# A minibinder on the helices and loops of a MarR regulator

The binder covered a mixed surface on a DNA-binding MarR family transcriptional regulator from Actinomycetes. Helices supplied aromatic, aliphatic and basic side chains, and neighbouring glycine-containing loops offered exposed backbone.

Target sequence: MTAAKQAGGDHPADPAAYAWALMQQFVSAQNRHEELRETLGFGLGAGRGKVLFQLRQAPLTLTQIADANGFDAPYATLVVDKLQAHGLVERRPHPEDGRRKLVALTDAGHAAVATADAILLRTPHALADLGDDATRRLADLLQRLQ

Starting sequence of the 65-residue minibinder: GPRALAEGLIKKFAPNQRSPVRVADMKLDDGEDEVARVILEYLMANIKPSDADYQEVLDLMAKLQ

All structures and binding effects here were computed, not measured, and may be mistaken. Each variant was built on the running best and compared with it, and its substitutions, always in the binder, were carried forward only where stated.

## The Pro74 edge and the glycine-rich loop

K12V+A14Y replaced binder Lys12 and Ala14, which grazed the target's Pro74 and Asp72, respectively. With this pair applied, predicted contact with the target weakened sharply. No reliable pose emerged. Tyrosine may have crowded the edge of the site, but either substitution could have been responsible.

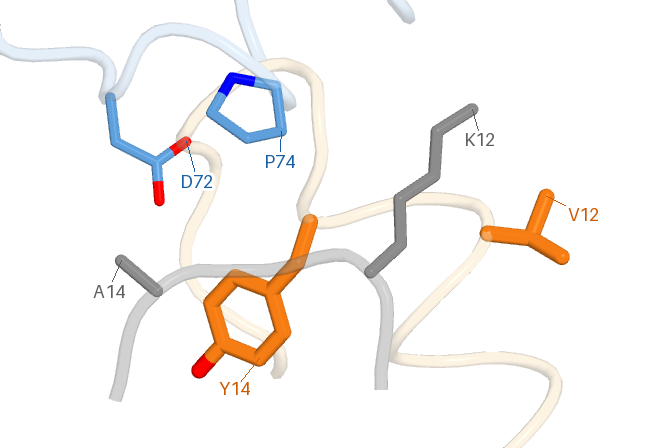
K12V+A14Y laid onto the earlier pose near target Asp72 and Pro74, with old side chains gray, new ones orange and target residues blue. In every panel, a dashed line is a polar contact in that particular model; the description keeps to bonds found in a majority of the models.

D29N altered binder Asp29, which formed a salt bridge with target Arg48 and a hydrogen bond to the Gly45 backbone. Predicted binding fell far below the running best, and the complex could not be modelled with confidence. Asparagine keeps aspartate's size without its charge, so the pairing with Arg48 probably mattered.

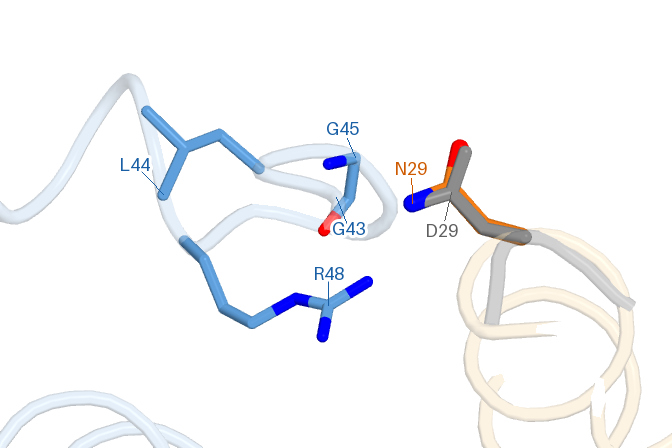
D29N laid onto the earlier pose beside target Gly43, Leu44, Gly45 and Arg48.

D25E+K48P changed binder Asp25, which brushed target Ala46, and the binder's own Lys48, a loop residue with no lasting target contact. The computed verdict was detrimental. Glu25 packed against Ala46 and Pro48 stayed clear of the target, while binder Asp29 gained contact with target Gly43 and a hydrogen bond to the Leu44 backbone. These added contacts did not explain the decline.

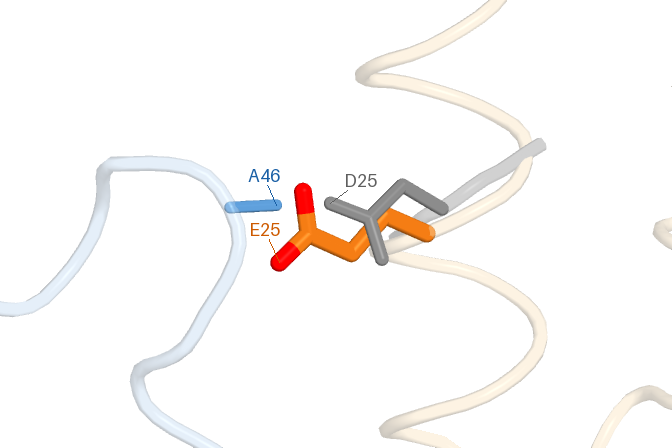
D25E beside target Ala46.

D30E+E32F replaced binder Asp30, salt-bridged to target Arg48, and Glu32, which only just reached target Lys82. The modelled grip loosened greatly, leaving no dependable pose. A longer acid may have misaligned the bridge, or phenylalanine may have removed a useful charge near the lysine.

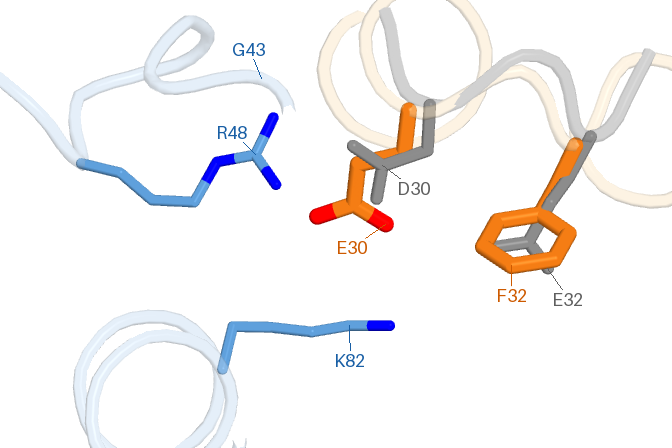
D30E+E32F laid onto the earlier pose near target Gly43, Arg48 and Lys82.

## Around the target's Arg48

V23A+D29E shortened binder Val23, which rested on target Tyr75, and lengthened Asp29, the partner of target Arg48 and Gly45. The binder's predicted hold was stronger, and this variant became the running best. Ala23 only skimmed the target's Tyr75 and Leu78. Glu29 kept the aspartate's interactions, added a salt bridge to target Arg37, packed on Gly43 and hydrogen-bonded to the Leu44 backbone. The extra methylene plausibly helped the carboxylate reach the loop's backbone amides, although the alanine may also have contributed.

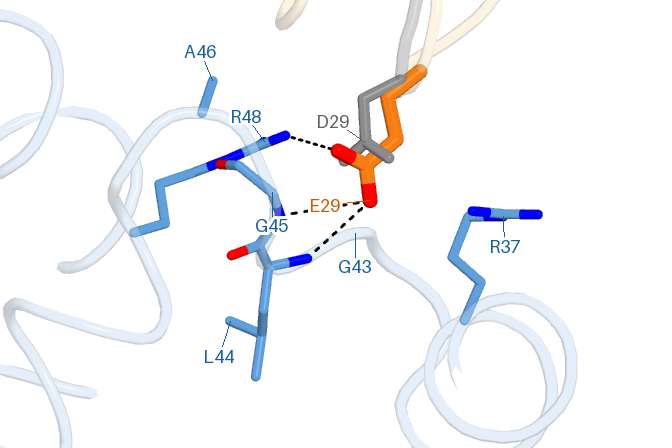
D29E among target Arg37, Gly43, Leu44, Gly45, Ala46 and Arg48.

E29T+D30N neutralised both binder Glu29, with its network of arginine and loop contacts, and Asp30, by then bridged to target Arg48 and Lys82. Contact with the target was expected to weaken severely, and no convincing pose was found. The likely cause was the loss of negative charge opposite a basic patch, though the two positions could not be judged separately.

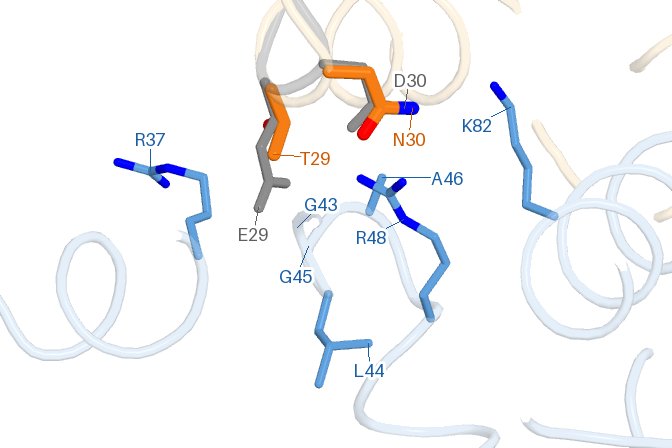
E29T+D30N laid onto the earlier pose near target Arg37, the Gly43 to Ala46 loop, Arg48 and Lys82.

L9R+E29R put arginines in place of binder Leu9, which grazed target Leu78, and Glu29, which engaged the target's arginines and glycine-rich loop. Predicted binding dropped steeply against the running best, with no trustworthy pose. Arg29 would be expected to repel target Arg37 and Arg48, and Arg9 may also have disturbed the binder's packing.

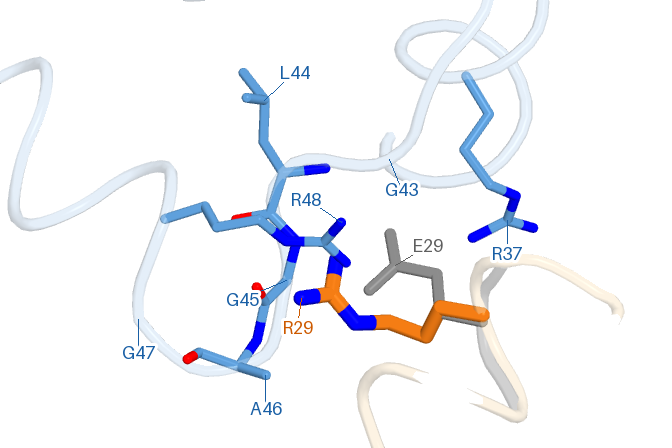
L9R+E29R is represented by E29R, laid onto the earlier pose near target Arg37 and the stretch from Gly43 to Arg48.

## Tyr75 and its flanks

N16A+A23M changed binder Asn16, hydrogen-bonded to target Asp72, and Ala23, lightly touching target Tyr75 and Leu78. The calculation judged the pair highly detrimental and could not place the binder reliably. Alanine could not supply the side-chain hydrogen bond, and methionine may have been too bulky for the gap.

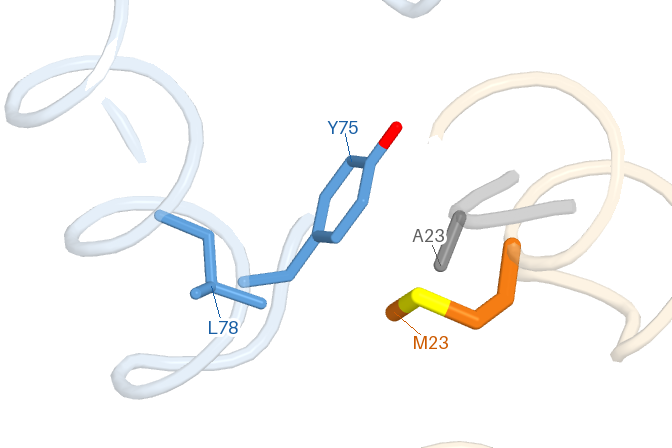
A23M beside target Tyr75 and Leu78.

K12M+F13R replaced binder Lys12, at the fringe of target Pro74, and Phe13, which lay against target Pro74 and Tyr75. The predicted grip loosened drastically, and the pose became uncertain. Proline and tyrosine rings make good partners for an aromatic side chain, so losing Phe13 was a plausible cause, though it was not tested alone.

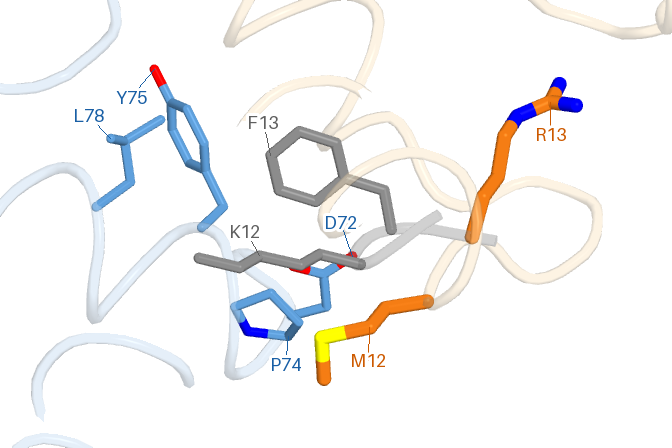
K12M+F13R near target Asp72, Pro74, Tyr75 and Leu78.

D25E was then tried by itself, lengthening the binder aspartate that brushed target Ala46. The computed hold was much weaker, with no credible pose. So marginal a contact gave little explanation for so large an effect.

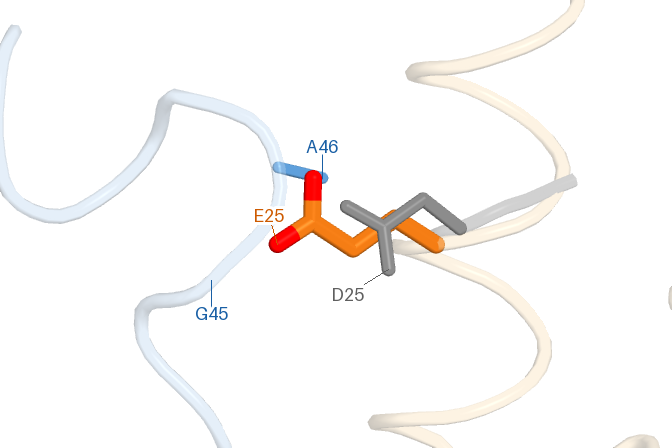
D25E beside target Gly45 and Ala46.

## The Leu78 and Lys82 surface and its surroundings

K27F replaced binder Lys27, whose positive charge sat near target Lys82. With it applied, modelled contact strengthened, and the variant became the running best. Phe27 packed on the target's Leu78 and Lys82. Elsewhere, the backbone of binder Ala14 gained a hydrogen bond to target Asp72, and Ala23 settled onto Tyr75. The ring probably both relieved repulsion and covered nonpolar surface, which lysine's hydrocarbon stem offers just as leucine does.

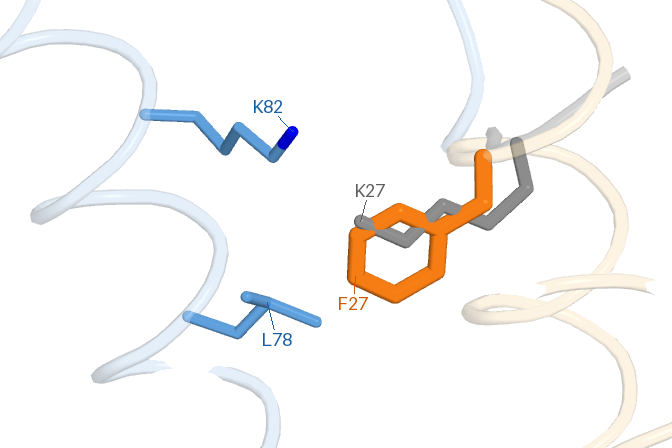
K27F beside target Leu78 and Lys82.

K12Q+A23L changed binder Lys12 and Ala23, now packed on target Pro74 and Tyr75, respectively. Predicted binding fell well short of the running best, a large loss. Gln12 still met Pro74, and Leu23 touched both Tyr75 and Leu78. However, the binder lost the Ala14 hydrogen bond to Asp72, the packing of Ser19 on Tyr75 and that of Phe27 on Leu78. Leucine may have wedged the surfaces apart, although a role for Gln12 could not be excluded.

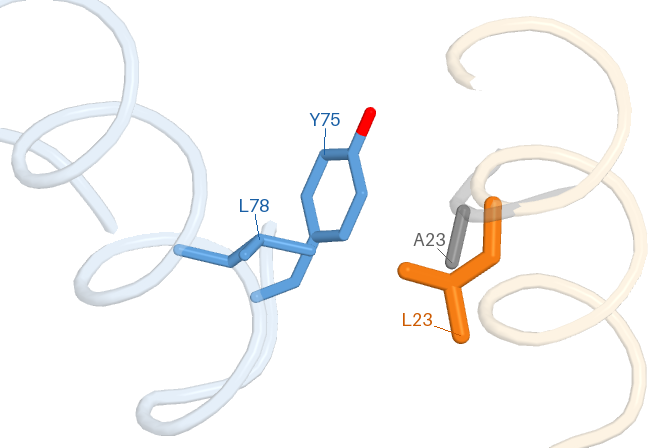
A23L beside target Tyr75 and Leu78.

L5E charged a position in the binder's first helix where leucine had made no persistent target contact. The computed verdict was strongly detrimental. Glu5 did not engage the target either, yet binder Phe27 lost its packing on Lys82, and Glu29 its hydrogen bond to the Leu44 backbone. Leu5 may have supported the fold that positioned those residues.

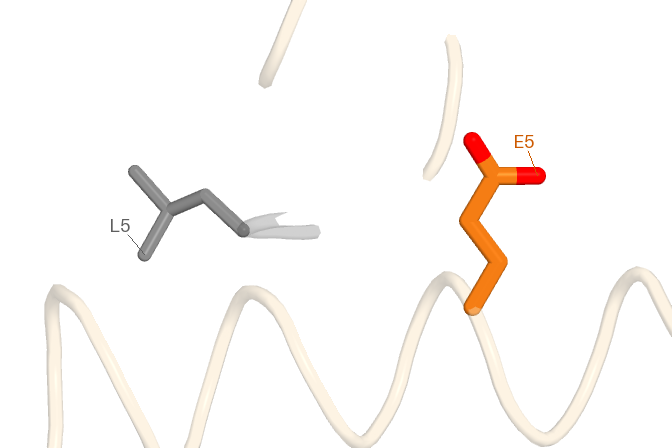
L5E, with the old binder laid onto the new pose and no target residue close enough to draw.

F27N exchanged the binder ring lying on target Leu78 and Lys82 for a small amide. The modelled grip loosened markedly. Asn27 made no stable target contact, and the binder also lost the Ala14 hydrogen bond to Asp72, the packing of Ala23 on Tyr75 and a salt bridge from Glu32 to Lys82. Since asparagine is also uncharged, phenylalanine's advantage over lysine probably involved packing and not just relief of repulsion.

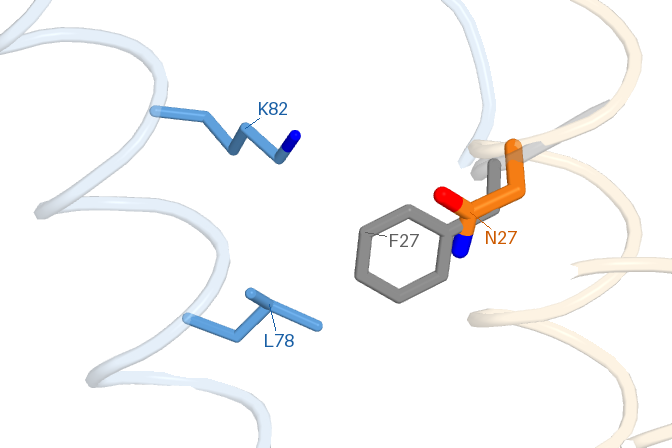
F27N beside target Leu78 and Lys82.

## The periphery

D59E lengthened an acid in the binder's fourth helix that had no regular contact with the target. The predicted hold was essentially unchanged, and the running best stood. Glu59 also stayed off the interface, consistent with a neutral exchange of similar side chains.

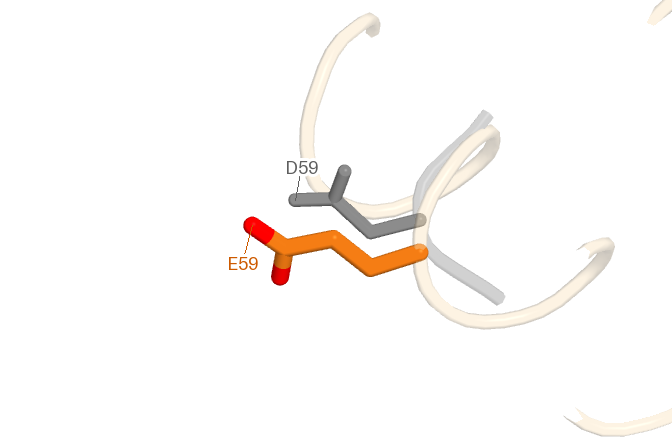
D59E, with no target residue close enough to draw.

D25E was applied again, now to the binder carrying Phe27, in which Asp25 had no steady target partner. Contact was expected to persist about unchanged, and the substitution was not kept. Glu25 found no partner either, and binder Ala23 lost its packing on Tyr75. The contrast with its earlier results suggested a dependence on the surrounding sequence that the contacts did not explain.

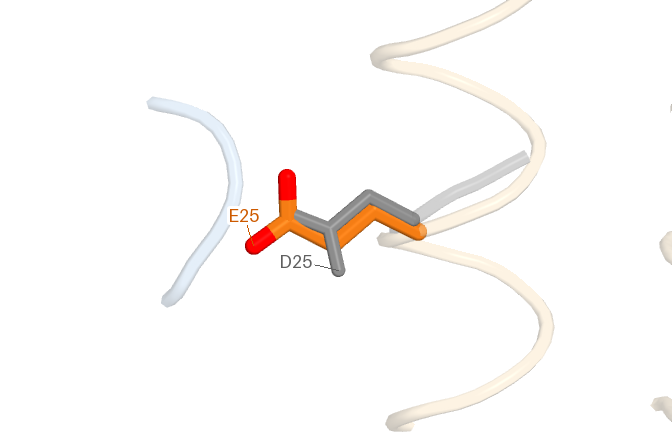
D25E, with no target residue near enough to be shown.

## The assembled interface

The best design overall carried V23A+D29E+K27F. It was predicted to bind far better than the start, and its interface was modelled with confidence.

Final sequence: GPRALAEGLIKKFAPNQRSPVRAADMFLEDGEDEVARVILEYLMANIKPSDADYQEVLDLMAKLQ

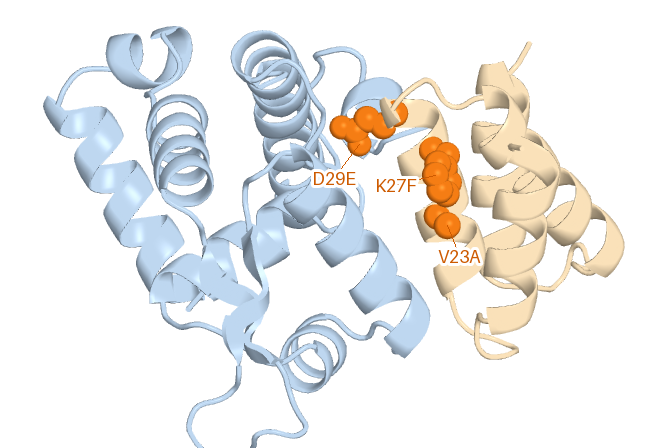
The whole final complex, with the target pale blue, the binder pale orange and side chains that differ from the start as orange spheres.

The predictions favored a nonpolar centre bordered by acids. Binder Phe27 covered target Leu78 and Lys82, where neither lysine nor asparagine did as well, and Phe13 lay on Pro74 and Tyr75. Binder Met26 spanned target Ala46, Arg48, Tyr75, Leu78, Val79 and Lys82, but was never varied. Position 23 appeared to suit a small side chain, though it was only changed in pairs.

Opposite the basic patch, the models favored glutamate at binder position 29, reaching target Arg48 and the Leu44 and Gly45 backbone, with Asp30 bridging Arg48 and Lys82 and Glu32 also pairing with Lys82. At the other edge, binder Ser19 and the Ala14 backbone hydrogen-bonded to target Asp72, and Arg22 to the Gly70 backbone.

On this computed evidence, the changes to avoid were neutralising or reversing the acids, placing a positive charge beside target Lys82, crowding Tyr75, and introducing charge at nonpolar binder positions such as Leu5, even without direct target contact.